# Fitting a nanobody to a DUF2513 protein

An arginine stood on one strand of the target, its long, positively charged side chain just two places along from a glutamate. Around it lay aspartates, two phenylalanines, an isoleucine and a leucine, making a surface that was part charged and part oily. The target was a DUF2513 domain-containing protein from Comamonadaceae, and the binder was a nanobody of 118 residues. Nothing was measured at the bench: every structure and every effect on binding was a model's prediction.

The target sequence: MKRDWDTMRSVLLEVESMTREKAFNFEYRAPIASDDPEAIRAVHAFMLEDHGYLKGIRAPTNGDDALLSPELTMAGADLLDSIRSQTVWDKMKEVAKARGVAIGFDSLAGLGKIAIAALLEN

The starting nanobody: EVQLVESGGGLVQPGGSLRLSCAASGFTFSDYDFSWVRQAPGKGLEWIGRIGTSSNTAYNPSLQSLVTISRDNSKNTLYLQMNSLRAEDTATYYCARLGTLTDSMVYWGQGTTVTVSS

Here is the predicted structure of the unmutated complex.
Amino acid sequence: MKRDWDTMRSVLLEVESMTREKAFNFEYRAPIASDDPEAIRAVHAFMLEDHGYLKGIRAPTNGDDALLSPELTMAGADLLDSIRSQTVWDKMKEVAKARGVAIGFDSLAGLGKIAIAALLEN
Amino acid sequence: EVQLVESGGGLVQPGGSLRLSCAASGFTFSDYDFSWVRQAPGKGLEWIGRIGTSSNTAYNPSLQSLVTISRDNSKNTLYLQMNSLRAEDTATYYCARLGTLTDSMVYWGQGTTVTVSS
């Protein structure tokens, strides 16, 4: 499954919006080989956890994977801060497309600087 | 009302065994997957294992030789068998009813405390 950065951003925002009680009682769950939208969101949560942007209880199974009680890490909060603004995020995607640069963890900071500069010129 | 009540905790000597129970009510027990999770004093939550609706199990690899999860759908009860207990197994043990694809809510029990000490 290909990374979808709109989905990753949406998951980070969702986790941030939860109270501690709601997060404690929440799971991202994906059956293996499911195309269900909820399963696709869960896989993106697993990718973020694998890269240290979320934390929680990983509960792998022989037919499902899950992340229970999700929380943002400090790195996750910093990542979200760089892509939180919808205006900046839309511009970052526009800049990436125009320059033929894939959005990824290594390119976000550079794309963000270019996007902010472009918005300020208007 | 969804309720999960763990029992069977207590003081046990190193090398001993213990079976914990999780009595469930307020929902159709046979429709749900369950997990056992533990928290040692001053530590984070640690996943022990999961049991599915067909009694299929998966375990934390670091614990799999020491634990067995089972369920009795006729008694609405989940079990955790623990063997060869060590001091580091001292923790509060929780059962949790896991969510489904359409309902991400996890319900936790209050926990039962196991102390492994000489």
């Amino acid at each position: 499954m290909k990374r979808d950065w709109d989905t990753m951003r949406s998951v980070l925002l969702e986790v941030e919006s939860m109270t501690r009680e709601k997060a404690f009682n929440f799971e991202y769950r994906a059956p293996i080989a499911s195309d269900d939208p909820e399963a696709i969101r869960a896989v993106h949560a697993f990718m973020l956890e694998d890269h240290g942007y979320l934390k929680g209880i990983r509960a792998p199974t022989n037919g499902d994977d899950a992340l229970l009680s999700p929380e943002l890490t400090m790195a996750g909060a910093d990542l979200l801060d760089s892509i939180r603004s919808q205006t900046v995020w839309d511009k970052m995607k526009e800049v990436a497309k125009a320059r033929g640069v894939a959005i990824g963890f290594d390119s976000l900071a550079g794309l963000g600087k270019i996007a902010i500069a472009a918005l300020l010129e208007n | 009302e969804v309720q999960l009540v763990e029992s069977g905790g207590g003081l046990v000597q190193p090398g001993g065994s213990l079976r914990l129970s999780c009595a469930a009510s307020g929902f159709t027990f046979s429709d749900y997957d369950f997990s056992w999770v533990r928290q040692a004093p001053g530590k984070g939550l640690e996943w022990i294992g999961r049991i599915g609706t067909s009694s299929n199990t998966a375990y934390n690899p670091s614990l799999q030789s020491l634990v067995t999860i089972s369920r009795d759908n006729s008694k609405n009860t989940l079990y955790l068998q623990m063997n060869s207990l060590r001091a580091e197994d001292t923790a509060t043990y929780y059962c949790a009813r896991l969510g489904t694809l359409t309902d991400s809510m996890v319900y936790w029990g209050q926990g039962t405390t196991v102390t492994v000490s000489s």

Residues were numbered sequentially along each chain, not by an antibody scheme. Each design was made from the best one so far, the working design, and compared with it. At first that was the starting nanobody, which had no reliable placement on the target.

## 1. Positions 98 and 106

Leucine 98 to aspartate and valine 106 to tyrosine, both in the binder's third binding loop, CDR3, together came out behind in the prediction. One traded a hydrocarbon for a charge, and the other added a large ring. Neither nanobody docked convincingly, so contacts could not explain the loss.

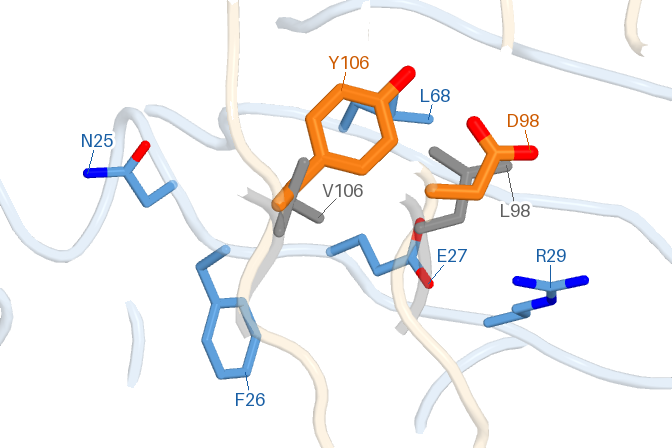
Leucine 98 to aspartate and valine 106 to tyrosine, with old side chains gray, new ones orange, and target residues, including Asn25, Glu27 and Leu68, blue. In every panel, a dashed line is a polar contact in that particular model; the text goes by what most predictions agree on, which may be fewer bonds.

## 2. Positions 33 and 99

Aspartate 33 to tyrosine in CDR1, with glycine 99 to tyrosine in CDR3, was predicted to be damaging. The pair replaced a negative charge and a flexible point in the backbone with two aromatic rings. The placement remained uncertain, and neither mutation could be singled out.

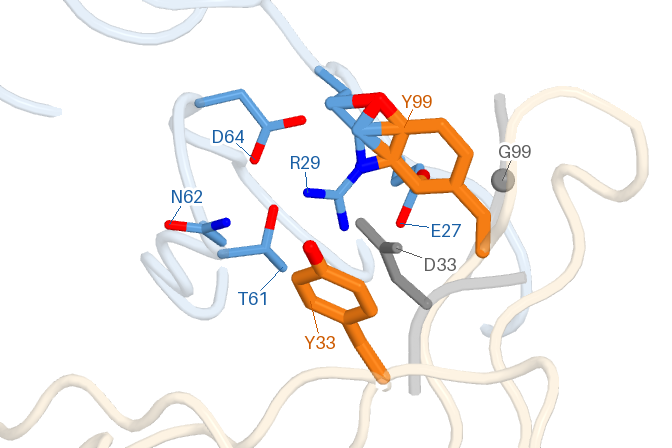
Aspartate 33 to tyrosine and glycine 99 to tyrosine, with target Glu27, Arg29 and Asp64.

## 3. Positions 104 and 106

With serine 104 to tryptophan and valine 106 to tyrosine, the design came out behind in the prediction. Large aromatic side chains can bury a lot of surface when they find a matching hollow, but adding these two to CDR3 produced no dependable interface.

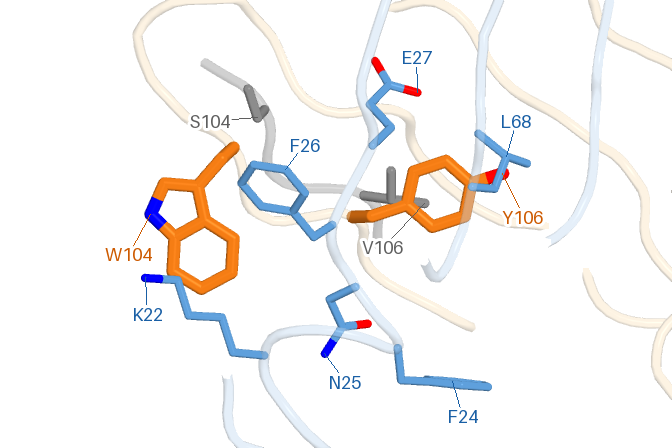
Serine 104 to tryptophan and valine 106 to tyrosine, with target Phe24, Asn25 and Phe26.

## 4. Position 99

Glycine 99 to glutamine, made alone, was predicted to be damaging. Here the cost belonged to a single CDR3 position. Glycine takes little room and allows unusual backbone angles, and either property might have mattered, though no settled complex was available to show which.

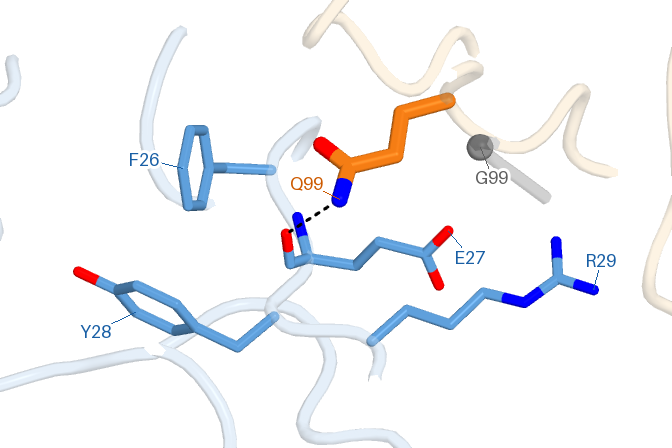
Glycine 99 to glutamine, with target Glu27, Tyr28 and Arg29.

## 5. Position 50

Arginine 50 to aspartate, in CDR2, was predicted to be tolerated, with no real gain or loss. Since the nanobody had no clear position before or after, this charge reversal said little about what a formed interface would need. The arginine stayed.

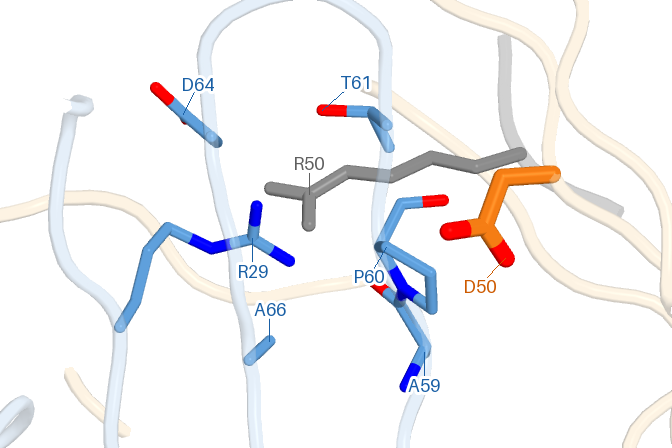
Arginine 50 to aspartate, with target Arg29, Thr61 and Asp64.

## 6. Positions 98 and 104

Leucine 98 to asparagine and serine 104 to aspartate came out about level in the prediction. CDR3 became more polar and more acidic, yet there were still no trustworthy contacts to read. The starting nanobody remained the working design.

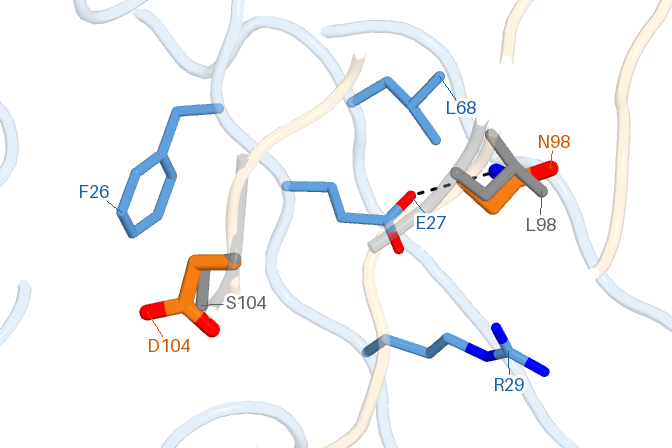
Leucine 98 to asparagine and serine 104 to aspartate, with target Glu27, Arg29 and Leu68.

## 7. Position 105

Methionine 105 to arginine came out ahead in the prediction. The nanobody now took up a defined position, with its new Arg105 in CDR3 resting against target Asn25. Arginine kept a long, flexible stem while adding a charged tip, which may have suited that polar neighbor better than methionine did. That contact hardly explained the settling of a whole interface, but the mutation was made alone and earned the credit. It entered the working design.

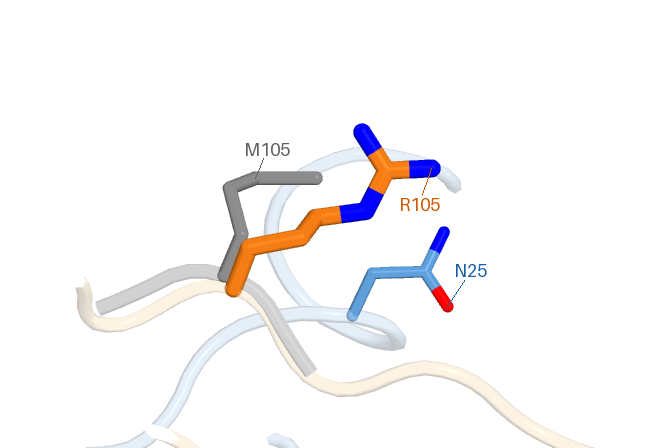
Methionine 105 to arginine, with target Asn25.

## 8. Positions 50 and 98

Arginine 50 to proline, combined with leucine 98 to phenylalanine, was predicted to be damaging. In the working design, binder Arg50 formed a salt bridge with target Glu27, hydrogen-bonded to the backbone of Ala59 and leaned on Thr61, despite the like charge of target Arg29 nearby. Binder Leu98 lay against target Leu68.

After the mutations, the nanobody could no longer be placed reliably. Proline could supply neither arginine's charge nor its hydrogen bond, and phenylalanine may have crowded the leucine contact. Either could have been responsible.

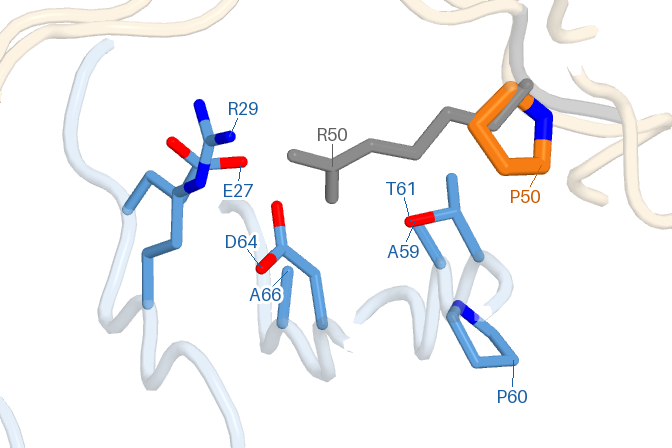
Arginine 50 to proline, laid onto the earlier pose, with target Glu27, Ala59 and Thr61.

## 9. Positions 58 and 106

Alanine 58 to methionine and valine 106 to tyrosine left the design far behind in the prediction. Binder Ala58, in CDR2, had touched target Thr61. Binder Val106 had made a backbone-to-backbone hydrogen bond with target Asn25 while nestling against Asn25, Phe26 and Glu27. With both side chains enlarged, the defined docking disappeared. Crowding was a plausible cause, at one position or both.

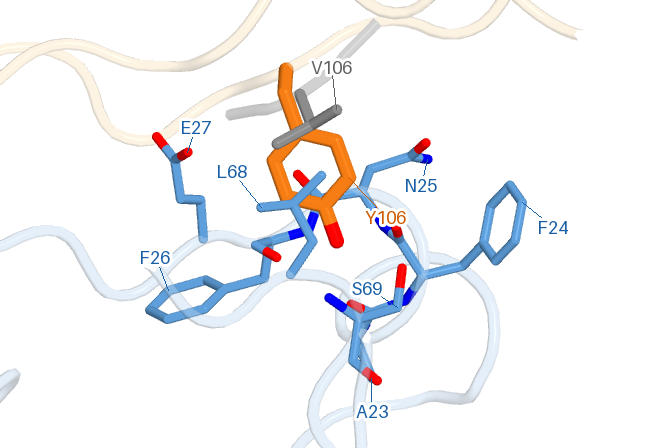
Valine 106 to tyrosine, laid onto the earlier pose, with target Asn25, Phe26 and Leu68.

## 10. Positions 35 and 99

Serine 35 to alanine, together with glycine 99 to leucine, was predicted to be severely damaging. Binder Ser35, in CDR1, had only grazed target Ala59, whereas the backbone of binder Gly99 had hydrogen-bonded to target Glu27 and Arg29. The variant had no convincing placement. Those bonds and the earlier glutamine result made the glycine the likelier suspect, although the serine mutation was not tested separately.

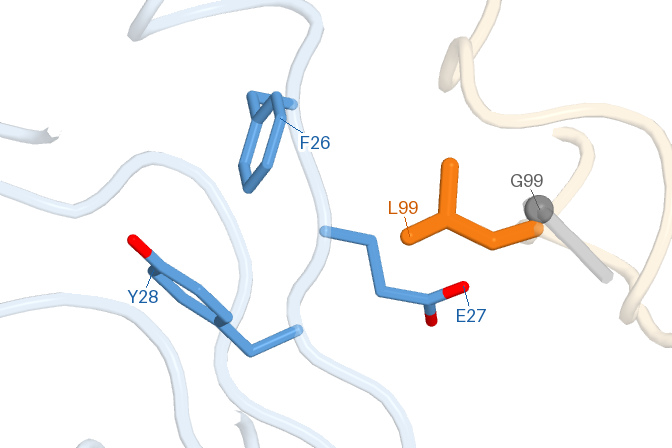
Glycine 99 to leucine, laid onto the earlier pose, with target Phe26, Glu27 and Tyr28.

## 11. Positions 58 and 106

Alanine 58 to asparagine and valine 106 to leucine were together predicted to be advantageous. Where alanine had only touched target Thr61, binder Asn58 also lay against target Pro60 and hydrogen-bonded to its backbone. Binder Leu106 kept the backbone bond to target Asn25 and all of valine's packing, and its extra length reached target Leu68.

Some contacts were lost: binder Leu45 left target Phe24, binder Trp108 left target Leu68, and binder Arg50 gave up its salt bridge to target Glu27. An amide meeting exposed backbone and a leucine meeting a leucine apparently outweighed these losses, though their shares could not be separated. Both mutations were carried forward.

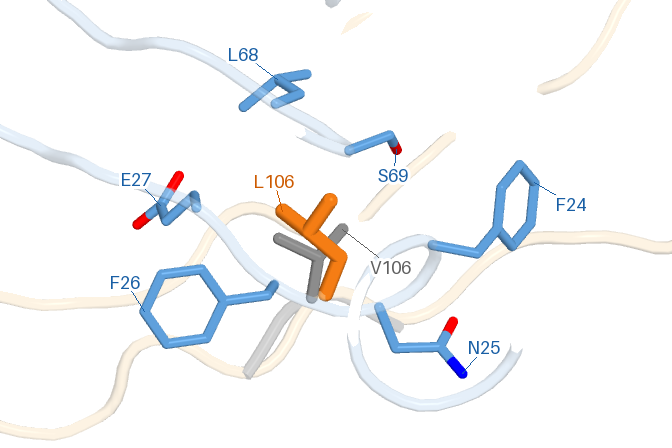
Valine 106 to leucine, with target Asn25, Phe26, Glu27 and Leu68.

## 12. Positions 50 and 101

With arginine 50 to glutamate and leucine 101 to methionine, the design came out far behind in the prediction. Binder Arg50 had by now formed a salt bridge with target Asp64, alongside its packing and backbone hydrogen bond at target Ala59. Glutamate surrendered these, kept the contact with target Thr61 and made a salt bridge with target Arg29. In CDR3, Met101 packed against target Pro31 and Asp36, where leucine had merely brushed Pro31.

Elsewhere, binder Asp33 lost its own salt bridge to target Arg29, and binder Asn58 stopped packing against target Pro60. The glutamate may simply have taken over a partner that was already served, at the cost of arginine's other contacts, but the methionine could not be cleared of blame.

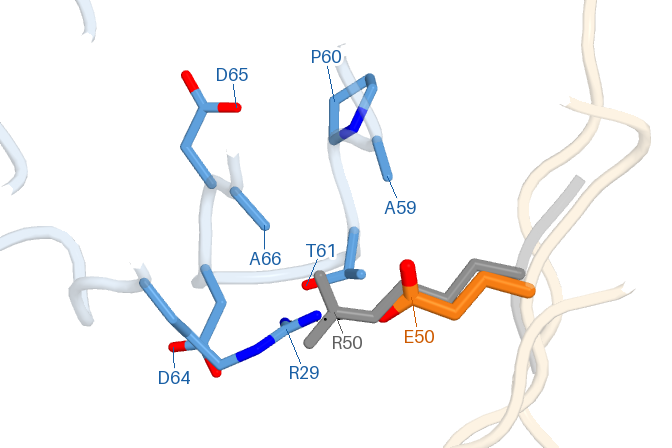
Arginine 50 to glutamate, with target Arg29, Ala59, Thr61 and Asp64.

## 13. Position 106

Leucine 106 to isoleucine was predicted to be tolerated. The isomer made the same backbone bond to target Asn25 and touched the same residues, including target Leu68, while binder Leu45 regained target Phe24. This patch seemed indifferent to where a hydrocarbon of that size branched. With no clear gain, the working design kept leucine.

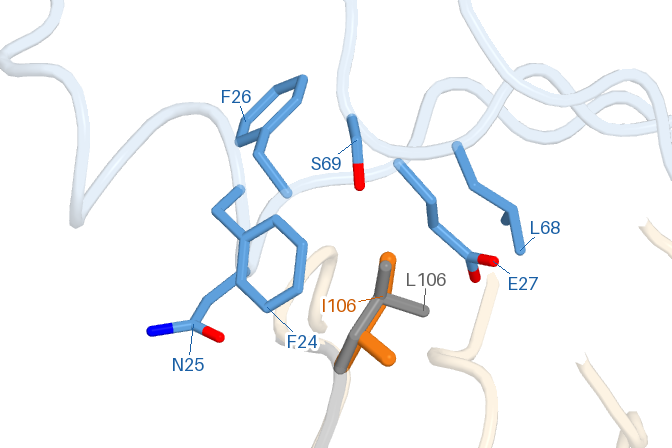
Leucine 106 to isoleucine, with target Phe24, Asn25 and Leu68.

## 14. Position 101

Leucine 101 to glutamine finished roughly even with the working design in the prediction. Glutamine lay more fully against target Pro31 than leucine had, without evident benefit. The easy exchange of oily for polar suggested a position at the rim of the interface, and the mutation was not kept.

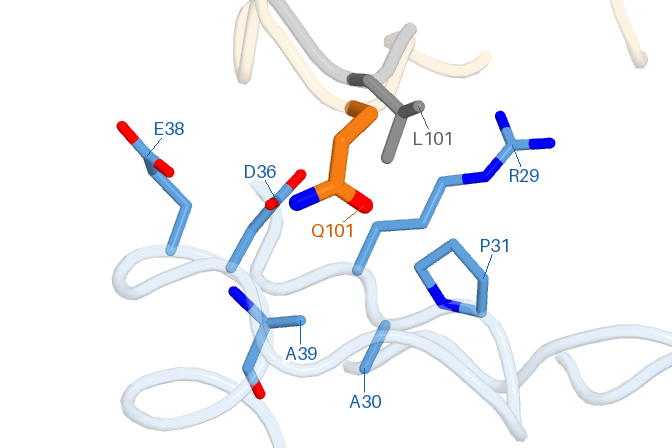
Leucine 101 to glutamine, with target Pro31, Asp36 and Glu38.

## 15. Position 99

Glycine 99 to tyrosine, this time alone, was predicted to be highly damaging. The glycine's backbone had bonded to target Glu27 and Arg29, and with tyrosine there the complex lost its definition. A backbone lying that close to the target probably left no room for a ring, or needed a bend that glycine made most easily.

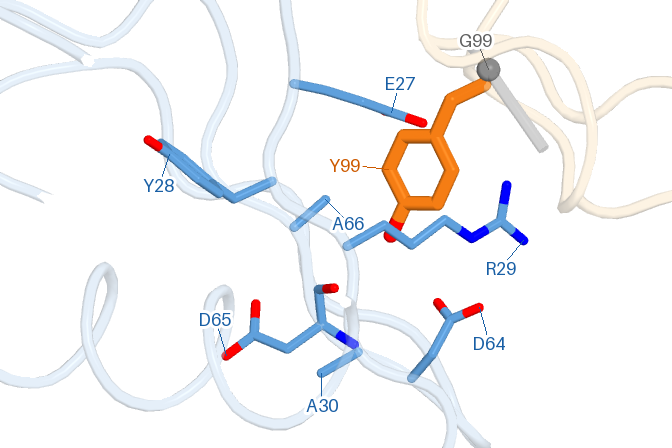
Glycine 99 to tyrosine, laid onto the earlier pose, with target Glu27, Arg29 and Asp64.

## 16. Positions 99 and 104

Pairing glycine 99 to tyrosine with serine 104 to asparagine put the design far behind in the prediction. Binder Ser104 had sat against target Phe26 and Glu27, sharing a backbone-to-backbone hydrogen bond with the latter. Again no reliable docking remained. Tyrosine alone had been enough for a large loss, so asparagine showed only that it offered no rescue.

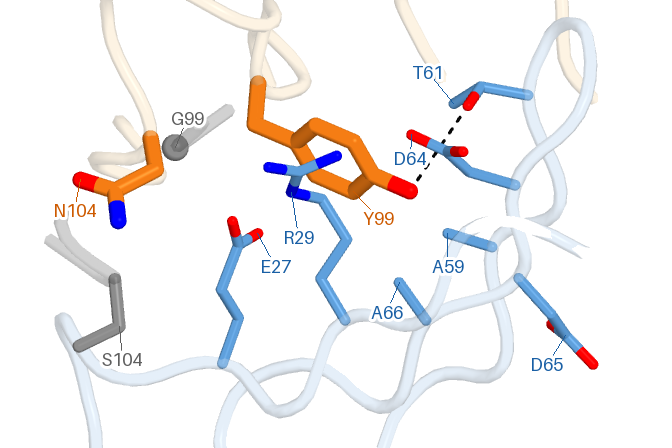
Glycine 99 to tyrosine and serine 104 to asparagine, with target Glu27, Arg29 and Asp64.

## 17. Positions 52 and 55

Glycine 52 to aspartate and serine 55 to glycine came out ahead in the prediction. Neither CDR2 position held a lasting contact with the target before or after, so contacts did not explain the gain. Moving a glycine along a loop can change its preferred turn, but that was only a conjecture here. Both mutations joined the working design.

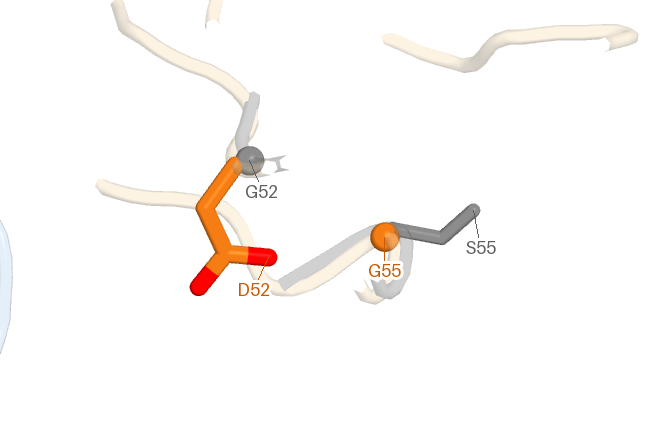
Glycine 52 to aspartate and serine 55 to glycine, with no target residue near enough to draw.

## 18. Position 98

On its own, leucine 98 to asparagine was predicted to be damaging. It exchanged hydrophobic packing against target Leu68 for a hydrogen bond to target Glu27. Binder Arg50 also shifted, gaining contact with target Arg29 and a bond to the backbone of Asp64, but losing its hold on target Ala59 and Thr61.

A new hydrogen bond must compete with water, and this one apparently did not repay the lost contacts. The same mutation had looked harmless in design 6, but there it had a companion and no established interface to disturb.

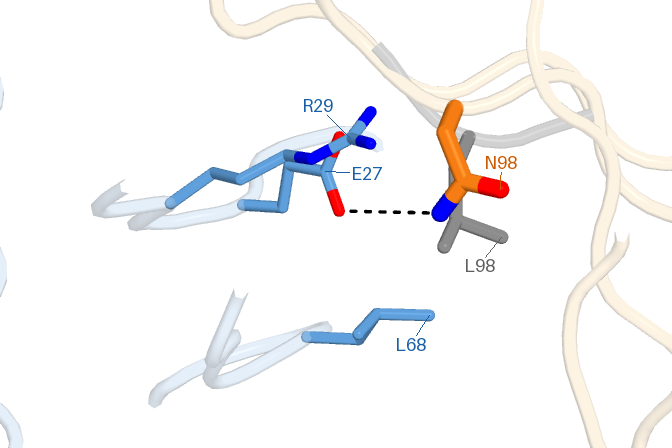
Leucine 98 to asparagine, with target Glu27, Arg29 and Leu68.

## 19. Position 99

Glycine 99 to isoleucine came out far behind in the prediction. The arrangement that had bonded this backbone to target Glu27 and Arg29 gave way to an uncertain placement. Polar, aromatic and aliphatic replacements had all fared badly, which suggested that the trouble lay in adding bulk or stiffness, whatever the chemistry.

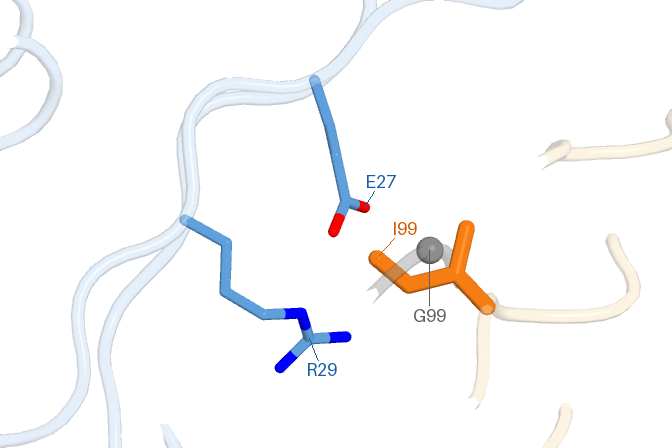
Glycine 99 to isoleucine, with target Glu27 and Arg29.

## What the target wanted from a binder

The best overall was design 17, which came out far ahead of the start in the prediction, with a moderately confident interface. It carried glycine 52 to aspartate, serine 55 to glycine, alanine 58 to asparagine, methionine 105 to arginine and valine 106 to leucine.

Its sequence: EVQLVESGGGLVQPGGSLRLSCAASGFTFSDYDFSWVRQAPGKGLEWIGRIDTSGNTNYNPSLQSLVTISRDNSKNTLYLQMNSLRAEDTATYYCARLGTLTDSRLYWGQGTTVTVSS

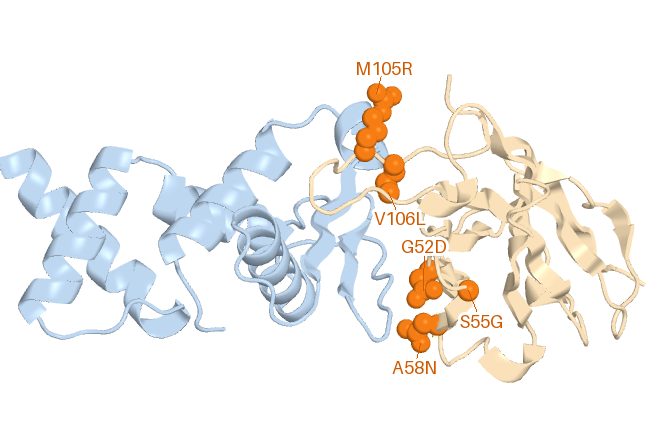
The whole final complex, with the target pale blue, the binder pale orange and side chains that differ from the start as orange spheres.

The predictions favored a CDR3 that laid its backbone along the target, with binder Gly99 bonding to target Glu27 and Arg29, Ser104 to target Glu27, and Leu106 to target Asn25. They favored medium-sized hydrocarbons around target Leu68: leucine at binder position 98, and leucine or isoleucine at 106. Binder Leu101 finally lay against target Pro31, Asp36, Glu38 and Ala39, though glutamine had been tolerated there earlier. Arginine at 105 and the paired mutations at 52 and 55 helped in the model without appearing among the final contacts.

Along the target stretch from Ala59 to Asp64, the favored design offered Arg50 for a salt bridge and a backbone bond, and the amide of Asn58 for another backbone bond. Binder Asp33 supplied the negative partner for target Arg29. The framework added hydrophobic cover, with binder Leu45 and Trp47 on target Ile57, and Trp108 on target Phe24.

Above all, the predictions argued against replacing binder Gly99, and then against making position 98 polar once the interface had formed. Tyrosine at 106 and the removal of Arg50 from a docked design also looked unfavorable, though both were seen only alongside other mutations.